# Fitting a minibinder to very-short-patch-repair endonuclease

How can a small protein grip a surface where hydrocarbon lies scattered among charges? That was the problem posed by this site on bacterial very-short-patch-repair endonuclease. A helical binder had to cover leucines, tyrosines and a proline while accommodating the acids and arginines beside them, groups that are costly to strip of water.

The target sequence was: MPEYKELLSRARKLRHDMTKEERHLWYDFLRGYSPRFSRQKLVAPYILDFYCCAAGLAVELDGGQHYEDAGKAYDERRTAYLQQQGIQVLRFSNLDIIRNFDGVCRQLDIEVKKRLAEKSRQP

The starting binder, 66 residues long, was: SSSEERVMESALILYRLIKNEPTIDGLKILKDILAAIVLNDPEMFELAQALYLYAKRRIKEKEAAQ

Computed backbone of the complex, before any changes:
Amino acid sequence: MPEYKELLSRARKLRHDMTKEERHLWYDFLRGYSPRFSRQKLVAPYILDFYCCAAGLAVELDGGQHYEDAGKAYDERRTAYLQQQGIQVLRFSNLDIIRNFDGVCRQLDIEVKKRLAEKSRQP
Amino acid sequence: SSSEERVMESALILYRLIKNEPTIDGLKILKDILAAIVLNDPEMFELAQALYLYAKRRIKEKEAAQ
């Protein structure tokens, strides 16, 4: 089964694979950030680009594209599910990473600190 | 072995669907299907996660090409 072997090989590789913009954000900011972020975090059934458990904050990179109704419905359902789990989703475009990386890092730090403050005040 | 064949055949069908899907919105639909499989089919759990990541990567590649 050559095609199935190809699928299994791709599966192994994809658990560790990142886009150029994801590598930039990870290696140049999130890797050394405290509290810790995880990459490609499973919050069943979804796999998040980056996730800070302490803050309940997911960070996702996308292209900011115009979507059809089905794509919008998926995004809305996923966001609602994650919010029920106490997880806020913060999204940046790939252009934000390319053109305003320092701004992305500042906004990330602000949102993490805001979430940490909110969680310590809410029993 | 019948269960193992079902898992392999299901995974291959989904793999081909993801590989050949031309649109971001179609890939998001496939991710939704895979999310349901992750929740409801223990035998497909590992493969469905891998296929989810494949679809996610294909979306990101298409976004970068725009």

All the structures were computed, and every effect on binding came from a calculated assessment of the interface, never from an experiment. Each variant was compared with the parent sequence, the best design up to that point.

## 1. Positions 8, 15 and 57

The first variant changed M to K at position 8, Y to F at position 15 and R to Q at position 57, and predicted binding was weaker. It could not be placed reliably on the target. In the parent sequence, M8 had touched target M1 and Y4, Y15 had hydrogen-bonded to target R10, and R57 had paired with target D17. Removing the hydroxyl or the arginine's charge may have been costly.

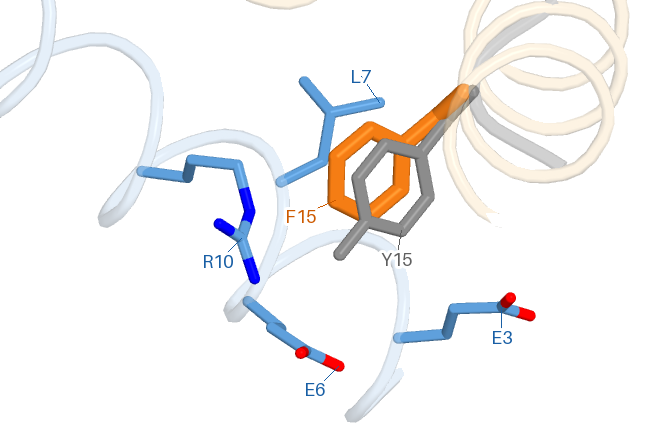
Y to F at position 15 is overlaid on the earlier pose near target E3, E6, L7 and R10, with the old side chain gray, the new one orange and the target blue. The close-ups each come from a single predicted structure, whose polar contacts are dashed; a bond that most other predictions lack is treated as absent in the text.

## 2. Position 8

On its own, M to K at position 8 came out ahead in the prediction and entered the parent sequence. This first-helix residue kept target Y4 and let go of M1, while binder Y15 and K19 gained contacts with target E6. Lysine may have suited this acidic neighborhood by offering both a hydrocarbon stem and a positive tip. The previous loss therefore probably involved position 15, 57 or both.

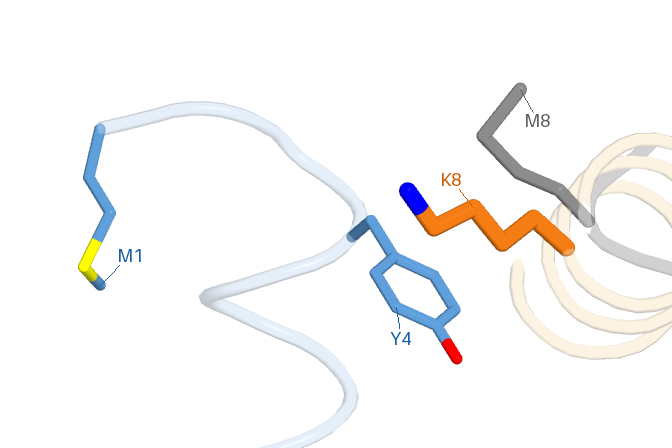
M to K at position 8 appears beside target M1 and Y4.

## 3. Positions 12, 16 and 39

With L to Y at position 12, R to E at position 16 and L to Y at position 39, the binder was predicted to bind far more weakly. No dependable complex emerged. Both leucines had lain against the target, L12 at E3 and Y4, and L39 at A44 and P45, so rings might have crowded them. Meanwhile, reversing the charge at 16 could have turned a salt bridge with target E3 into repulsion.

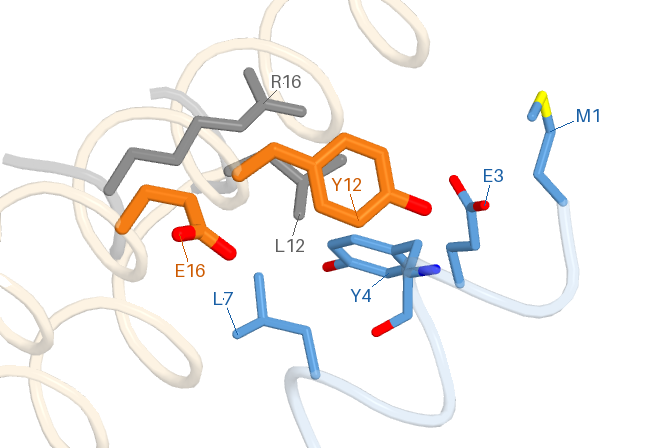
L to Y at position 12 and R to E at position 16 are shown with target M1, E3, Y4 and L7.

## 4. Positions 28 and 63

Changing K to Y at position 28 and E to Q at position 63 made predicted binding far stronger, and both mutations were kept. In the second helix, Y28 gave up lysine's salt bridge to target D75 but spread across Y67 and A70 as well as G71 and Y74. In the third, Q63 preserved a hydrogen bond to the backbone of target G63. Broader packing may have helped, as may removing a negative charge near target D62; the two were not separated.

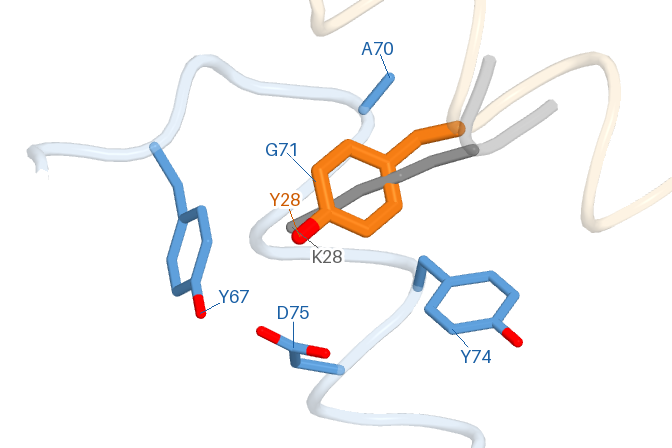
K to Y at position 28 is drawn among target Y67, A70, G71, Y74 and D75.

## 5. Positions 19, 47 and 54

Next came K to R at position 19, L to N at position 47 and Y to G at position 54, which fell far behind in the prediction. The binder's placement was uncertain. Previously, K19 had paired with target E3 and E6, L47 had only grazed the target, and Y54 had rested on target R10 and L14. Glycine removed that ring and tends to destabilize helices, making it a plausible contributor.

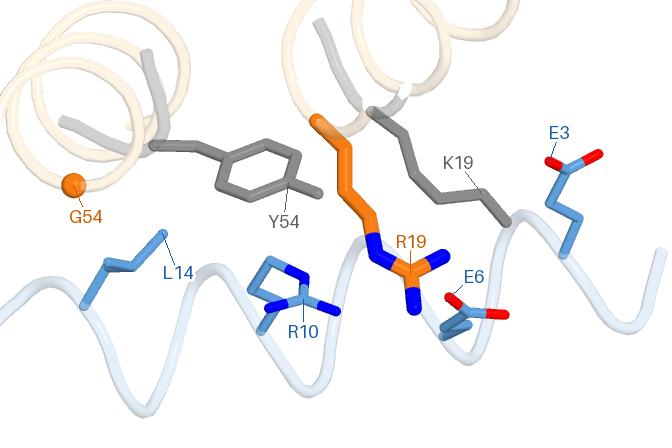
K to R at position 19 and Y to G at position 54 are laid onto the earlier pose with target E3, E6, R10 and L14.

## 6. Positions 15, 47 and 54

Predicted binding was much weaker after Y to S at position 15, L to I at position 47 and Y to R at position 54. Without a trustworthy complex, the old contacts were the only guide. Serine was probably too short to reproduce Y15's packing on target L7 and hydrogen bonds to E6 and R10. Arginine at 54 may also have been repelled by target R10.

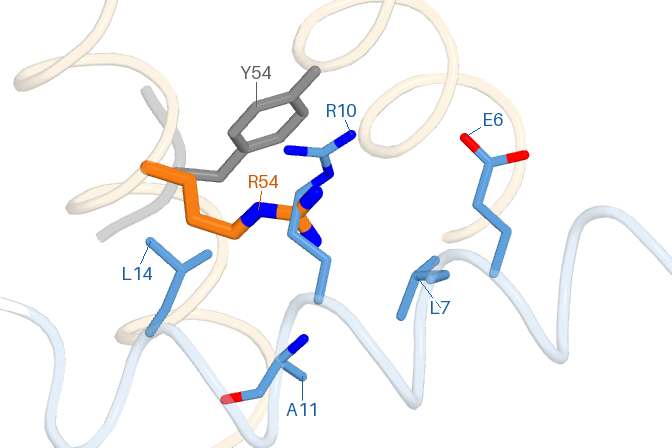
Y to R at position 54 is superimposed on the earlier pose near target R10, A11 and L14.

## 7. Positions 8, 12 and 63

A variant carrying K to E at position 8, L to E at position 12 and Q to E at position 63 was predicted to bind much more weakly. Binder E8 formed a hydrogen bond to target Y4, but E12 lost leucine's packing on target M1, E3 and Y4 and brought its charge close to E3. Binder E63 again lay against target D62. Adding acids beside acids, while sacrificing nonpolar contact, probably outweighed the new bond.

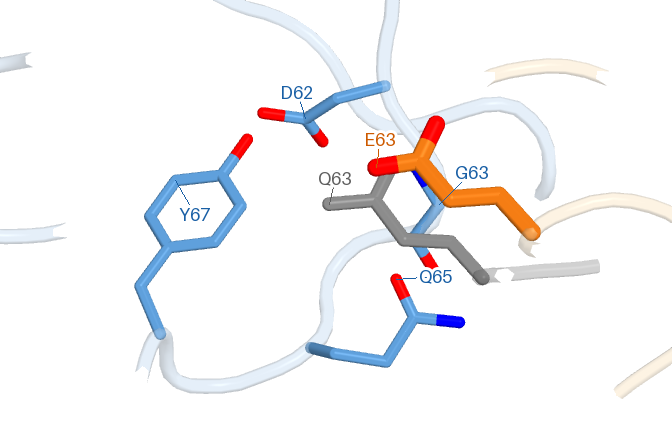
Q to E at position 63 appears with target D62, G63, Q65 and Y67.

## 8. Positions 25 and 63

The pair D to H at position 25 and Q to T at position 63 came out behind in the prediction. Despite sitting near the like charge of target E68, D25 had hydrogen-bonded to the backbone of target A70, a residue that histidine merely brushed. Threonine, shorter than glutamine, lost the bond to target G63 and found no lasting partner. Either missing bond could have mattered.

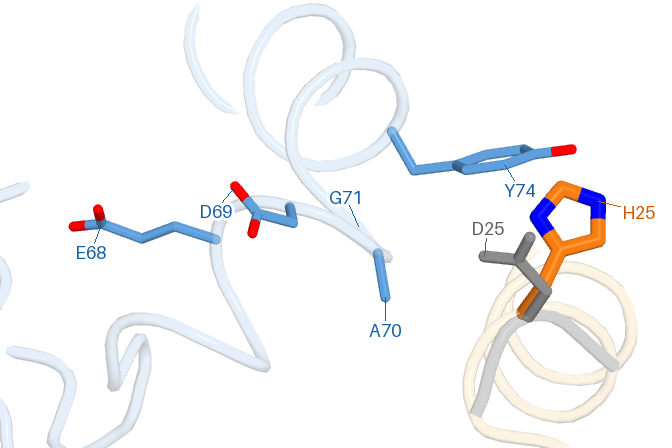
D to H at position 25 is shown near target E68, D69, A70 and G71.

## 9. Positions 15 and 25

Mutating Y to G at position 15 and D to G at position 25 weakened predicted binding. G15 lost tyrosine's hydrogen bonds and scarcely reached target L7, and binder K19 lost its salt bridges. G25 made a backbone hydrogen bond to target E68 in place of the bond to A70. That exchange apparently could not offset the missing side chains, or perhaps the added flexibility in two helices.

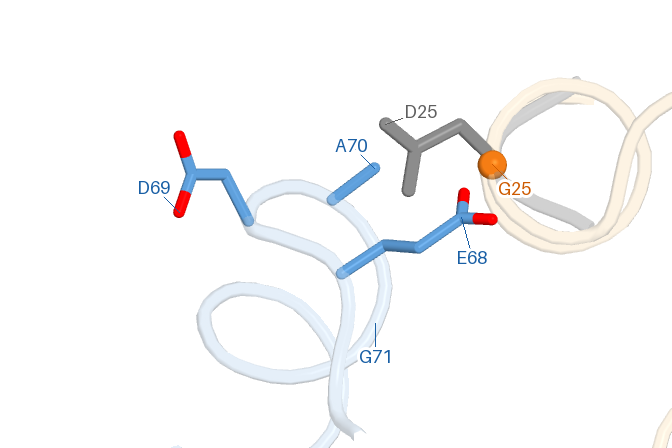
D to G at position 25 is drawn beside target E68, D69, A70 and G71.

## 10. Positions 19 and 57

Together, K to N at position 19 and R to A at position 57 left predicted binding far weaker. N19 kept neither of lysine's salt bridges to target E3 and E6. A57 lost the bridge to target D17 and most of the contact with L14. The result suggested that pairing with the target's acids mattered, without showing which position mattered more.

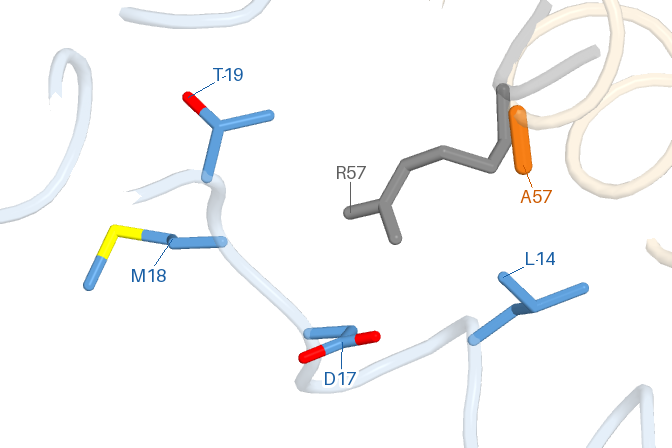
R to A at position 57 appears near target L14, D17, M18 and T19.

## 11. Positions 32, 57 and 60

The combination of D to E at position 32, R to S at position 57 and K to R at position 60 was predicted to bind more weakly. The conservative mutations retained their salt bridges, E32 with target R77 and R60 with target E22 and D49. S57 still touched target L14 but lost D17, and binder K56 and Q63 lost hydrogen bonds to the target backbone. Every variant lacking R57 had fallen behind, suggesting a role for its charge, although other mutations were always present.

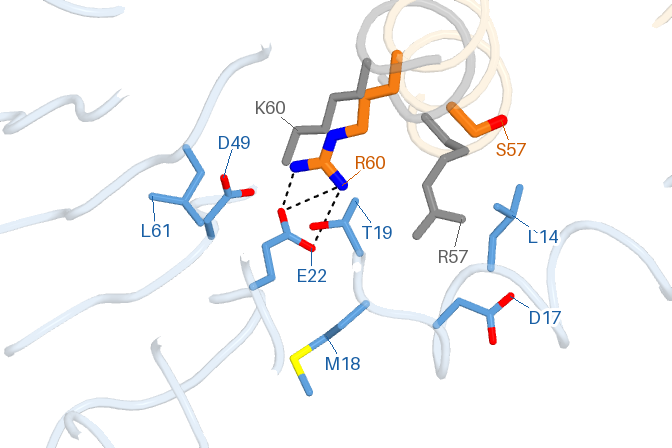
K to R at position 60 and R to S at position 57 are shown with target L14, D17, T19, E22 and D49.

## 12. Position 29

A single mutation, I to A at position 29, put the binder far behind in the prediction, with no reliable bound arrangement. In the second helix, I29 had leaned on target A70. That modest contact hardly explained so large a loss. The branched side chain may also have supported the binder's own fold.

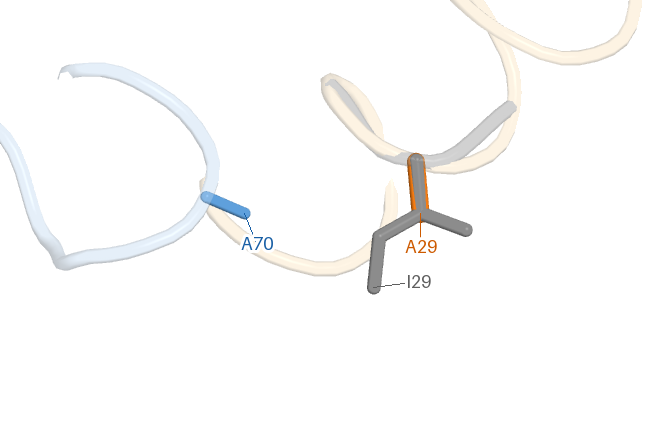
I to A at position 29 is overlaid on the earlier pose beside target A70.

## 13. Positions 28 and 50

After Y to I at position 28 and A to R at position 50, predicted binding was far weaker. The new contacts could not be established. Isoleucine probably could not cover target Y67, A70, G71 and Y74 as the flat ring had. Binder A50 had sat against target A11, where a long, charged arginine may have found no room.

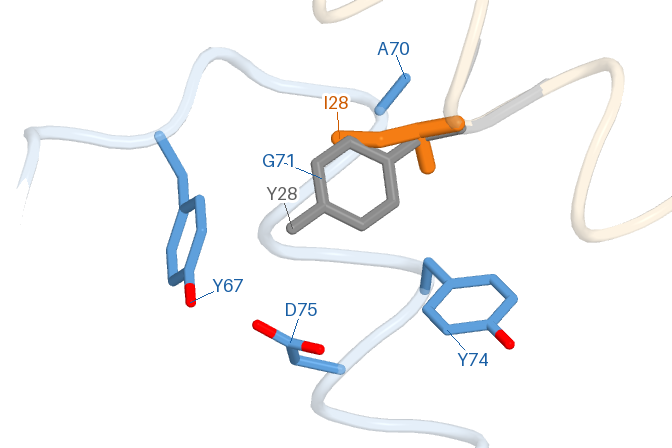
Y to I at position 28 is laid onto the earlier pose among target Y67, A70, G71 and Y74.

## 14. Positions 47, 53 and 54

Three third-helix mutations, L to E at position 47, L to P at position 53 and Y to F at position 54, gave much weaker predicted binding. The model settled on no convincing complex. L53 had nestled against target L14 and I47, and proline, lacking a backbone amide hydrogen, could have disrupted the helix there. A charge near target L7 and L8, or the missing hydroxyl at 54, might also have contributed.

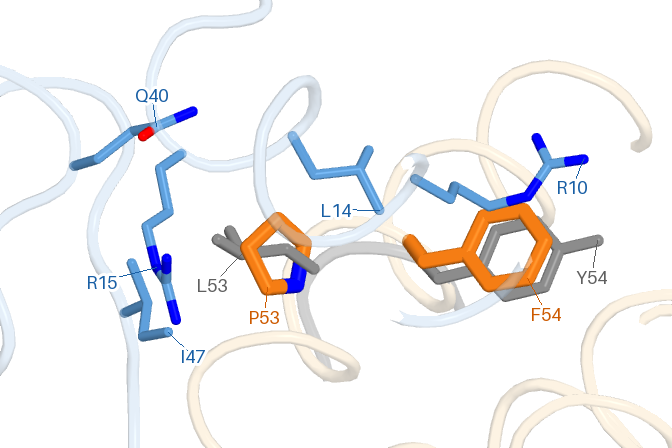
L to P at position 53 and Y to F at position 54 are superimposed on the earlier pose near target R10, L14 and I47.

## 15. Positions 28, 35 and 38

With Y to F at position 28, A to S at position 35 and V to I at position 38, the binder was predicted to bind more tightly and became the parent sequence. F28 stayed on target A70, G71 and Y74, while I38 only skimmed target L42, A44 and P45. S35 kept alanine's contact with target P45 and added a hydrogen bond to its backbone, a possible benefit for little extra bulk. Elsewhere, binder E46 gained a salt bridge to target R15, and K19 lost one to target E3.

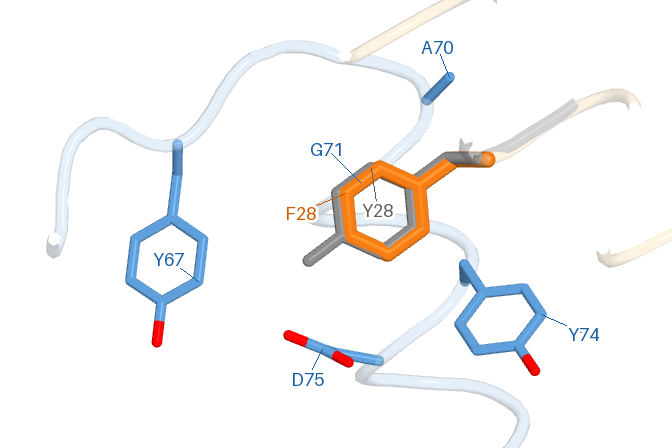
Y to F at position 28 appears with target Y67, A70, G71, Y74 and D75.

## 16. Position 28

Changing F to Y at position 28 left predicted binding about the same, so the parent sequence retained phenylalanine. Both rings lay on target G71 and Y74, although tyrosine here lost A70. The hydroxyl seemed to matter little, which pointed to position 35, 38 or both as the source of the preceding gain.

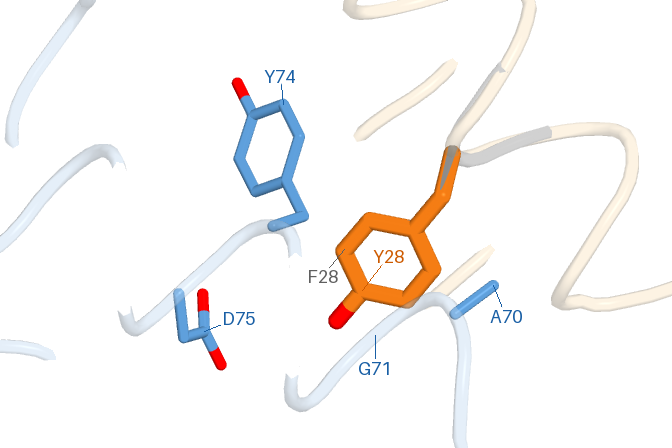
F to Y at position 28 is drawn beside target A70, G71, Y74 and D75.

## The resulting design and the target's preferences

Variant 15 was the best overall, predicted to bind far more tightly than the start. It had acquired K8, F28, S35, I38 and Q63.

Its sequence was: SSSEERVKESALILYRLIKNEPTIDGLFILKDILSAIILNDPEMFELAQALYLYAKRRIKEKQAAQ

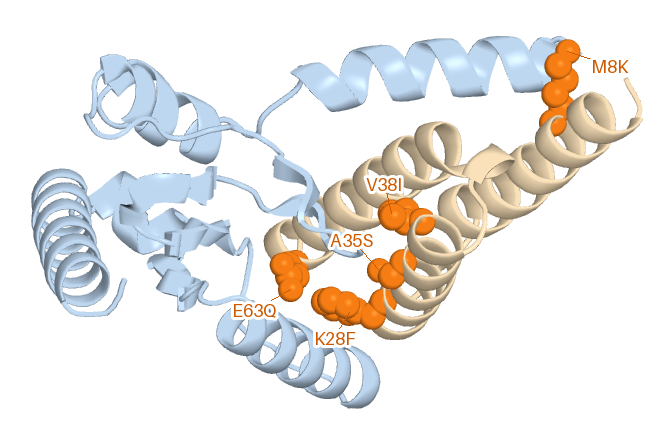
The whole final complex shows the target in pale blue and the binder in pale orange, with side chains that differ from the start as orange spheres.

So what did this target want? The predictions favored an aromatic ring at binder position 28, over target G71 and Y74, and isoleucine over alanine at 29. Further packing came from L12, Y15, L39, Y52, L53 and Y54. The favored design also carried lysine at 8 and met the target's acids with positive side chains: R16 at E3, R57 at D17, and K56 and K60 around D49. Polar side chains at 25, 35 and 63 bonded to the target backbone.

The predictions disfavored variants that added acids near target E3 or D62, put glycine or proline into the helices, placed bulk at 50, or shortened Y15 or R57. Because most mutations came in groups, these preferences were inferences, with the most direct support at positions 8, 28 and 29.